# Fitting an antibody to a STAS domain

How does one binder cover greasy side chains, satisfy small polar groups and pair with negative charges all at once? This site on a bacterial STAS domain-containing protein poses that problem, with helical leucines and isoleucines alongside two serines and two glutamates.

The target sequence is: MVEVSVEENSVNIKGNIKSIDDYLAVKKSLQDLTDSGCRSIEVCFTDSVSITSSIIGFMLKLINVDKIDLRVSAGDKKLVSLLEELELSRIFQVREL

The starting antibody Fv is: VH: EVQLQQSGAELVKPGASVKLSCTASGFSYIGYFFHWVKQRPEQGLEWIGRILTGSGSTKYDPKFQGKATITADTSSNTAYLQLSSLTSEDTAVYYCARGFDLEYWGQGTTLTVSS VL: DIVLTQSQKFMSTSVGDRVSVTCKASQNVDDFLAWYQQKPGQSPKALIYSAFFRYSGVPDRFTGSGSGTDFTLTISNVQSEDLAEYFCQQYLRPPLTFGGGTKLEIK

Folding the sequences together gives this model.
């Protein structure tokens, strides 16, 4: 049960992405920003401790195919540590909130 | 479309070293993983390690530490696997794969270690 | 290391049948689970990522399910070209590991 909100070029995510409906909600918010012409996006995981492989894959597509300047902010150290173990911190430009 | 082309078959003597290559085409971005995977009959698939291009950061399965060295040349979109102190246990097909989730695979390179 | 166990080494089926290949992880891997098909003499072909999603070009009869430790690849309406070995693979924690494989034979 994830809550997704959009402010300017930021997608703010509360809760953990676990289901396909969660994935689709996050994907839609990011896709809407790119469709509106956004070339720089911040994805803020305010309290998430986990993330799905499908969202990682979609964000990598935005960076590598669509050439979006995408940055991840994480409020929980567990998510920061997970992204570091996956060796995605540099690619996602991870910052701790 | 990403395609991976691996170097040709190798026949080498025990104790030697060999360097296998894997070149990606259709590659237009940085910060991507190359993986190397070993396959012997009845032994299944064994992940050797990966390199994150751009940074050069590597990770290995501990059982290949000292045996395998993975490098990359980002200007040519090529990853390399060097295997040292070869023995008959190193006779296998070696695959490169690309992606965080190993989406794309090369055709494989057969290495035969024989006296 | 995370061990992936495919308890069925061999499975026999007939064209048109439904078959399920199982994979059990020794530790929670969330949805970081992929499935591969390898036909004789060929390199592995990626089928499923994130336990559930098909890669582009993979027929709808291949479906993935499960999360955590118990995963299933289901092939509905089996076709003769599905004769292959099927591997699961986790990509959450290095070393990345593969299941031992399940060879699917067509009667």
């Amino acid at each position: 049960m994830v809550e997704v909100s959009v402010e300017e070029n930021s997608v703010n995510i509360k809760g953990n992405i676990k289901s396909i409906d969660d994935y689709l909600a996050v994907k839609k918010s990011l896709q809407d920003l790119t469709d509106s012409g956004c070339r720089s996006i911040e994805v803020c995981f305010t309290d998430s401790v986990s993330i799905t492989s499908s969202i990682i894959g979609f964000m990598l597509k935005l960076i590598n195919v669509d050439k979006i300047d995408l940055r991840v902010s994480a409020g929980d150290k567990k998510l920061v540590s997970l992204l570091e173990e996956l060796e995605l911190s540099r690619i996602f430009q991870v910052r701790e909130l | 479309e990403v395609q991976l082309q691996q170097s040709g078959a190798e026949l080498v003597k025990p104790g030697a070293s060999v360097k296998l290559s894997c070149t990606a085409s259709g590659f237009s971005y940085i910060g991507y993983f190359f993986h190397w995977v070993k396959q012997r009959p009845e032994q299944g698939l064994e992940w050797i390690g990966r390199i994150l291009t751009g940074s050069g950061s590597t990770k290995y399965d501990p059982k290949f530490q000292g045996k395998a060295t993975i490098t990359a040349d980002t200007s040519s979109n090529t990853a390399y696997l060097q295997l040292s102190s070869l023995t008959s246990e190193d006779t296998a097909v070696y695959y490169c794969a690309r992606g965080f989730d190993l989406e794309y695979w090369g055709q494989g390179t057969t290495l035969t270690v024989s006296s | 290391d995370i061990v992936l166990t495919q308890s069925q080494k061999f499975m026999s089926t007939s064209v048109g049948d439904r078959v399920s290949v199982t994979c059990k992880a020794s530790q929670n891997v969330d949805d970081f689970l992929a499935w591969y098909q390898q036909k004789p003499g060929q390199s592995p072909k990626a089928l499923i990522y994130s336990a559930f999603f098909r890669y582009s070009g993979v027929p709808d009869r291949f479906t993935g399910s499960g999360s955590g430790t118990d995963f299933t690849l289901t092939i509905s309406n089996v076709q003769s070209e599905d004769l292959a070995e099927y591997f699961c693979q986790q990509y959450l924690r290095p070393p990345l590991t593969f299941g031992g494989g399940t060879k699917l034979e067509i009667k």

H: and L: mark the binder's heavy and light chains, and unprefixed residues belong to the target. Numbering runs sequentially along each chain. Every verdict on binding, like every structure, comes from computation rather than measurement. Each variant is made from the best design so far and compared with it.

## The serine pair and the acidic patch

Is the variant with L:Phe32 to His, L:Ser50 to Ala and L:Phe53 to Val going to bind worse? Yes, far worse, the prediction says. Originally, L:Phe32 rests against Thr52, Ser53, Ile56 and Leu86, L:Ser50 hydrogen-bonds to Ser53 and the Ser54 backbone, and L:Phe53 covers Tyr23 and Ser54. The variant cannot be placed reliably, and no single edit can be blamed.

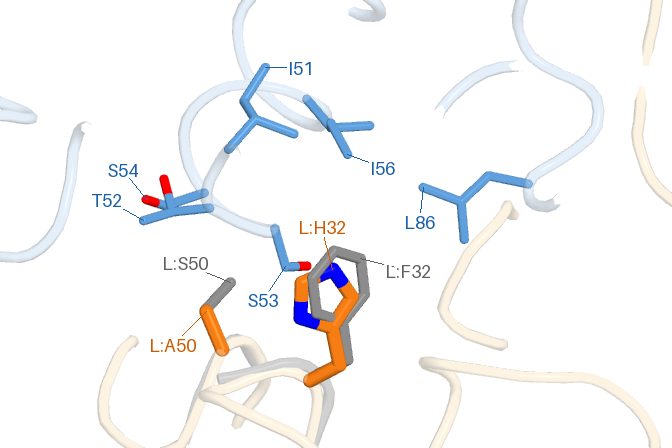
L:Phe32 to His and L:Ser50 to Ala on the earlier pose near Ser53, Ile56 and Leu86, with old side chains gray, new ones orange and target residues blue. Here and below, any dashes link polar atoms that lie close in one sampled model; the text goes by what most predictions agree on, which may be fewer bonds.

Is H:Arg50 to Ile a neutral edit? No, it is predicted to be very detrimental. The arginine's salt bridge to Glu87 disappears, and the binder adopts a different pose with the isoleucine against Ile20. That charge pair probably helps orient the antibody.

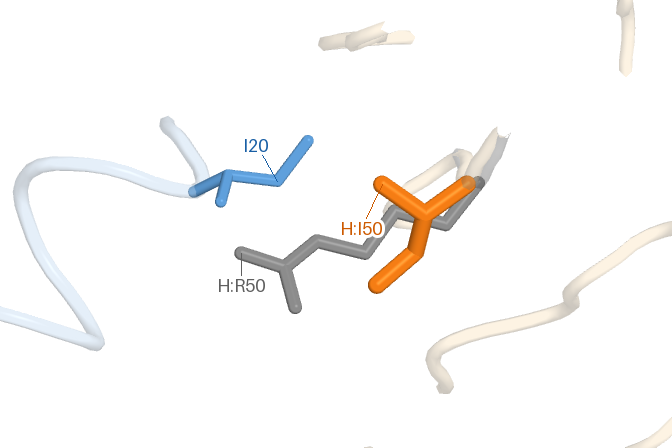
H:Arg50 to Ile near Ile20, with the old binder overlaid on the new pose.

H:Tyr29 to His, H:Lys59 to Tyr and L:Asp31 to Val: good idea or bad? Bad, as predicted binding drops sharply. The old residues touch Asn64, Glu87 and the Thr52–Ser53 stretch, respectively. The new pose is too uncertain to show which loss matters.

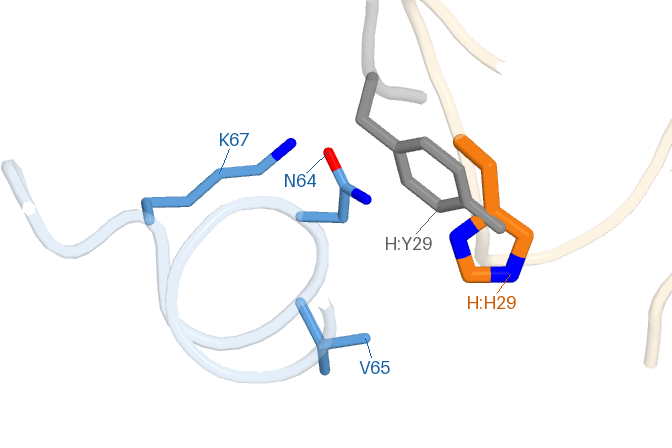
H:Tyr29 to His on the earlier pose, near Asn64 and Lys67.

After H:Phe33 to Trp and L:Phe53 to Tyr, does the binder attach better? No, it is expected to attach much less well. Tryptophan keeps Glu87 and adds Leu60, Leu88 and Ile91, while tyrosine retains Tyr23 and Ser54. L:Phe32 loses Thr52, but the contacts hardly explain so large a drop.

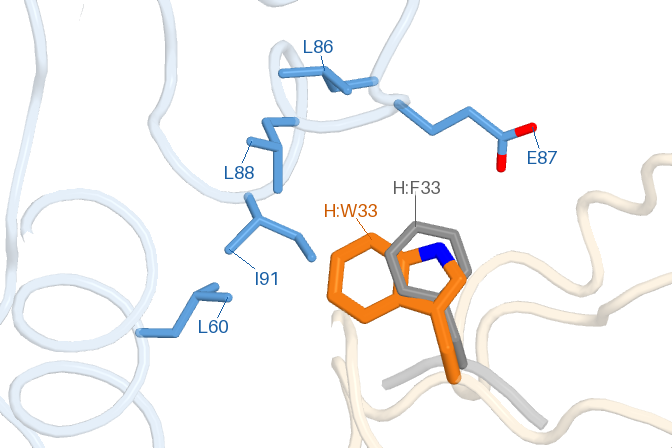
H:Phe33 to Trp beside Leu60, Glu87, Leu88 and Ile91.

Do L:Phe53 to Asn and L:Arg93 to Gln make a weaker binder? Yes, a far weaker one by prediction. The edits remove a ring from Tyr23 and Ser54 and the charge that pairs with Glu85. Either could matter, and no dependable pose emerges.

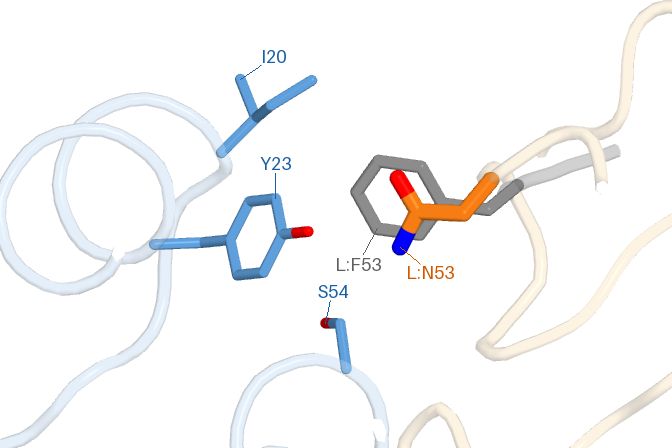
L:Phe53 to Asn beside Ile20, Tyr23 and Ser54.

Is the L:Asp31 to Gly variant going to bind worse? Yes, modelled binding is worse. Aspartate touches Thr52 and hydrogen-bonds to the Ser53 backbone, whereas glycine makes no lasting contact. L:Ser50 also loses its bond to Ser53, suggesting that the aspartate supports a small polar network.

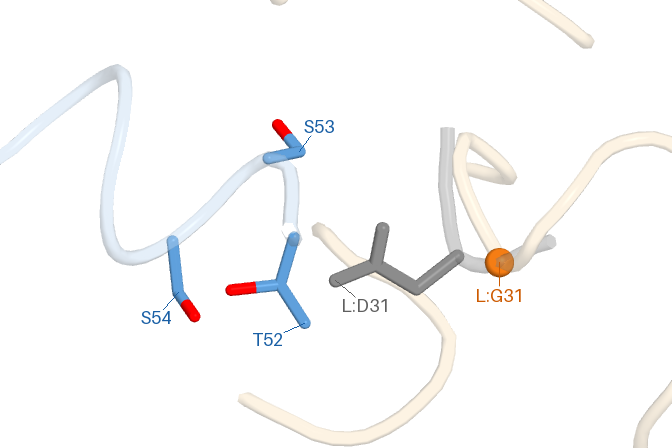
L:Asp31 to Gly beside Thr52, Ser53 and Ser54.

## The hydrophobic patch and the surrounding loops

Is H:Phe100 to Val neutral for binding? No, the computed effect is severely detrimental. This CDR-H3 ring lies against Ile56, Leu60, Leu86 and Leu88. Valine yields no trustworthy pose and, although hydrophobic, is probably too short to span that patch.

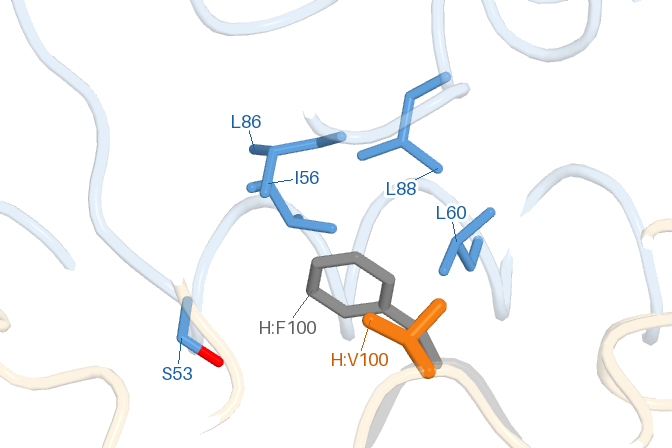
H:Phe100 to Val on the earlier pose, near Ile56, Leu60, Leu86 and Leu88.

Is L:Pro94 to Val a good idea or a bad one? A good one: predicted affinity rises, and this becomes the best design so far. Neither residue steadily touches the target, so contacts do not explain the gain. Removing proline's backbone constraint may let CDR-L3 settle more comfortably.

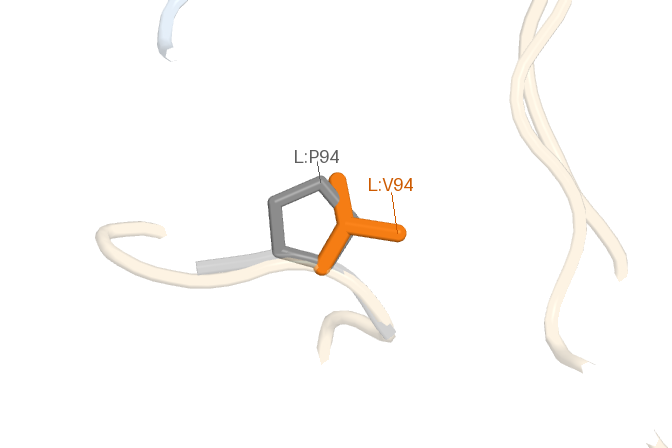
L:Pro94 to Val, with no target residue close enough to draw.

With L:Val94 carried forward, do H:Tyr29 to Leu, H:Tyr32 to Lys and H:Arg50 to Pro improve attachment? No, predicted attachment is far poorer. The tyrosines had met Asn64 and the arginine Glu87, and the variant has no reliable pose. Losing the salt bridge again is a plausible cause, though the other edits may contribute.

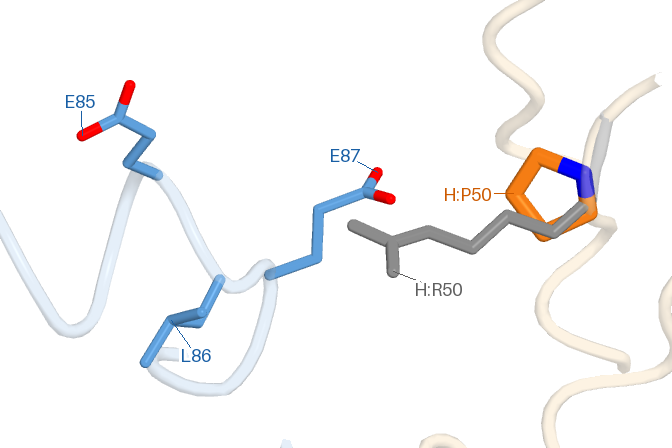
H:Arg50 to Pro on the earlier pose, near Glu85, Leu86 and Glu87.

Does H:Phe100 to Arg make this a weaker binder? Yes, it is expected to be much weaker. No convincing pose replaces the ring's fit against Ile56 and the leucines. Arginine has length, but its charge is presumably costly to bury there.

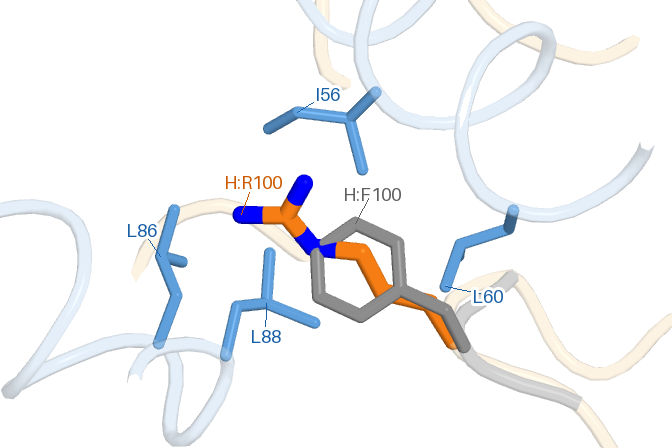
H:Phe100 to Arg on the earlier pose, near Ile56, Leu60, Leu86 and Leu88.

## The rim near Tyr23 and Asn64

Will the variant with H:Tyr29 to Phe, L:Asp31 to Ile and L:Phe53 to Asn bind worse? Yes, far worse in the prediction. The edits alter residues facing Asn64, the serines and Tyr23, leaving the pose unresolved. Isoleucine's side chain cannot reproduce the aspartate's hydrogen bonds to the target backbone, which may be part of the cost.

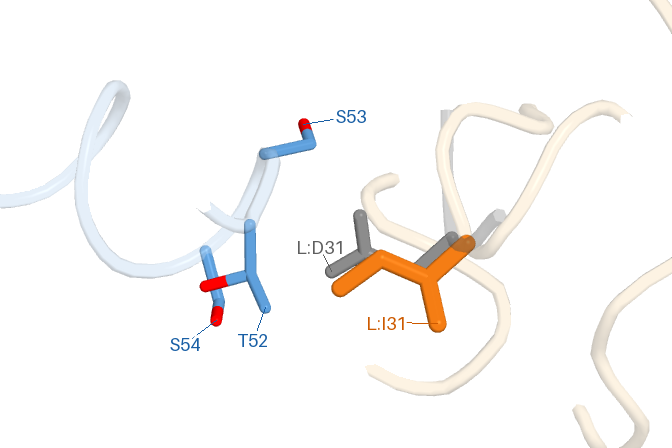
L:Asp31 to Ile on the earlier pose, near Thr52, Ser53 and Ser54.

Are H:Ser28 to Asp and L:Asp30 to Ser neutral together? No, they are predicted to be beneficial, and both are kept. Neither old residue holds a steady contact, nor does H:Asp28 here. L:Ser30 grazes Thr52, and neighbouring L:Asp31 gains a hydrogen bond to Ser54. That bond may help, but neither edit can claim the credit alone.

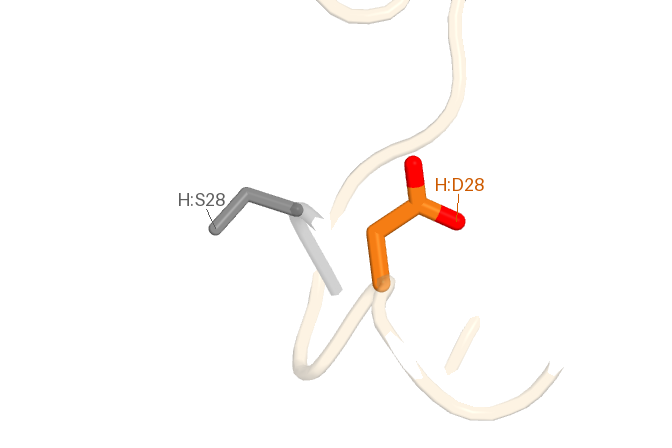
H:Ser28 to Asp, with the old binder overlaid on the new pose and no target residue near enough to draw.

What about H:Gly31 to Asn, H:Asp101 to Ser and L:Phe53 to Leu: good idea or bad? Good, since computed affinity rises, and all three join the best design so far. Neither heavy-chain position contacts the target consistently, before or after. Leucine keeps Tyr23 and Ser54, L:Phe52 now reaches both, and L:Ser50 adds a bond to the Ser53 backbone. Together the edits may seat the light chain more snugly.

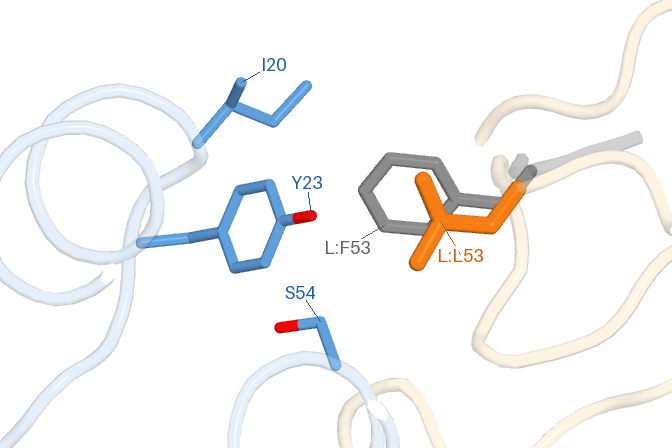
L:Phe53 to Leu beside Ile20, Tyr23 and Ser54.

## Both chains around Leu86

After H:Tyr29 to Glu, H:Phe33 to Pro and H:Phe100 to Trp, does the binder attach better? No, it is modelled to attach less well. Glutamate gives up Asn64, proline gives up Glu87 and Leu88, and tryptophan trades Ile56 for Glu87. A salt bridge that H:Asp28 now makes with Lys67 in the best design so far also goes. New contacts from H:Asn31 and H:Tyr32 to Asn64 apparently fail to compensate.

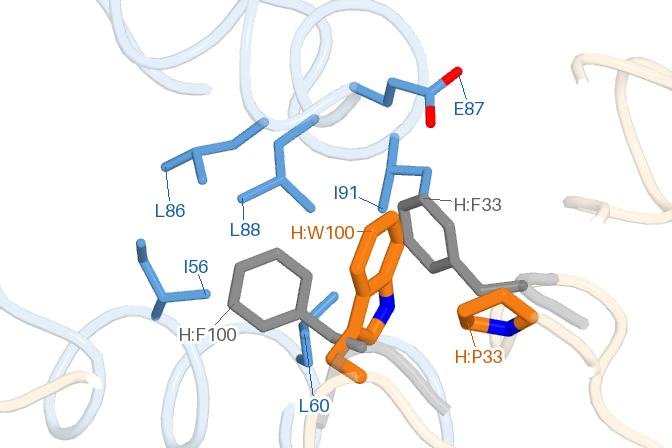
H:Phe100 to Trp and H:Phe33 to Pro beside Ile56, Leu60, Glu87 and Leu88.

Do H:Tyr29 to Gly, L:Asp31 to Glu and L:Leu92 to Gly weaken the binder? Yes, predicted binding is far weaker. H:Gly29 leaves Asn64, and L:Gly92 only brushes Leu86, where leucine also brushed Leu82. Glutamate keeps the aspartate's charge but loses its hydrogen bonds to the serines, suggesting that length matters there.

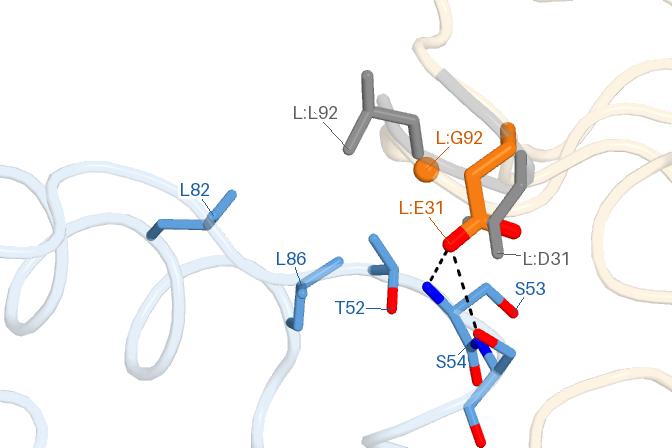
L:Asp31 to Glu and L:Leu92 to Gly beside Ser53, Ser54, Leu82 and Leu86.

Is the L:Phe32 to Met variant going to bind worse? Yes, it is expected to bind far worse. Methionine keeps Ser53 and Leu86 but misses Thr52 and Ile56, and L:Asp31 loses its bond to the Ser54 backbone. A flexible chain seems a poor substitute for the flat ring.

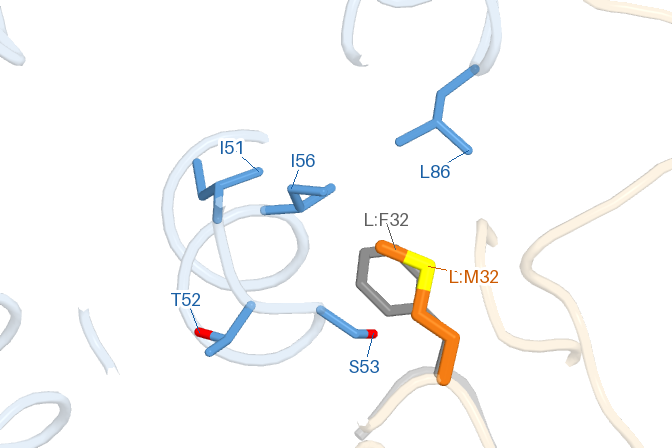
L:Phe32 to Met beside Thr52, Ser53, Ile56 and Leu86.

Is combining H:Tyr29 to Gly, H:Leu52 to Val and L:Phe32 to Gly neutral? No, the predicted effect is detrimental. H:Gly29 loses Asn64, and of the ring's contacts L:Gly32 keeps just a faint touch on Ser53. However, H:Val52 settles against Glu87, which leucine only grazed, and H:Arg50 and L:Asp31 gain hydrogen bonds. Those gains may explain why the setback is smaller than with methionine.

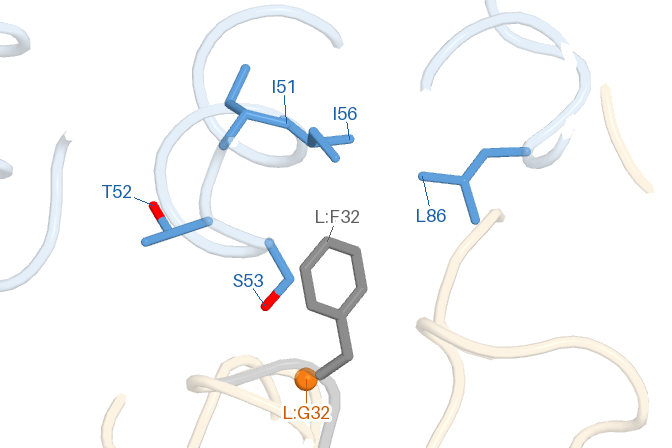
L:Phe32 to Gly beside Thr52, Ser53, Ile56 and Leu86.

L:Val94 to Thr: good idea or bad? Neither, really. Predicted binding holds steady, and valine stays. These similarly shaped residues both lack a stable target contact, consistent with the earlier gain coming from loop shape.

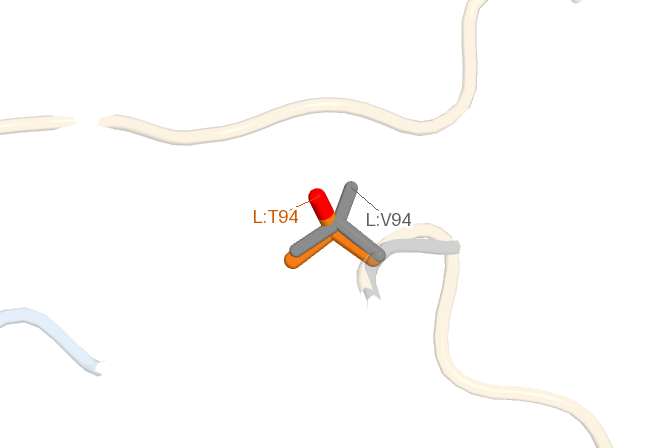
L:Val94 to Thr, with no target residue close enough to draw.

## The whole interface

The best design overall carries H:Ser28 to Asp, H:Gly31 to Asn, H:Asp101 to Ser, L:Asp30 to Ser, L:Phe53 to Leu and L:Pro94 to Val. It is predicted to bind far better than the start, with a confidently modelled interface.

Its sequence is: VH: EVQLQQSGAELVKPGASVKLSCTASGFDYINYFFHWVKQRPEQGLEWIGRILTGSGSTKYDPKFQGKATITADTSSNTAYLQLSSLTSEDTAVYYCARGFSLEYWGQGTTLTVSS VL: DIVLTQSQKFMSTSVGDRVSVTCKASQNVSDFLAWYQQKPGQSPKALIYSAFLRYSGVPDRFTGSGSGTDFTLTISNVQSEDLAEYFCQQYLRVPLTFGGGTKLEIK

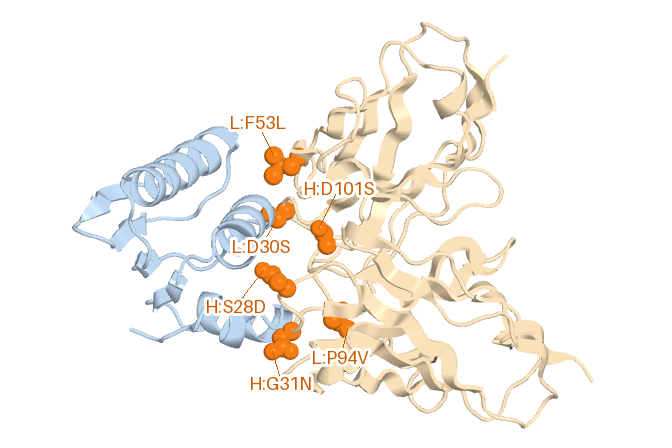
The final complex, with the target pale blue, the binder pale orange and side chains that differ from the start as orange spheres.

The predictions favor phenylalanine at H:100, over Ile56 and the leucines, and at L:32, between Thr52 and Leu86. They favor short hydrogen-bonding side chains at the serines, notably L:Asp31 with L:Ser50 nearby, and positive charge at the glutamates: H:Arg50 for Glu87 and, less certainly, L:Arg93 for Glu85. Nonpolar L:Phe52 and L:Leu53 cover Tyr23.

They argue against shrinking or charging H:Phe100, replacing the L:Phe32 ring, or removing the polar partners of the serines and Glu87. The modelled gains come from variants that preserve these anchors and mostly edit nearby loop positions with little direct contact.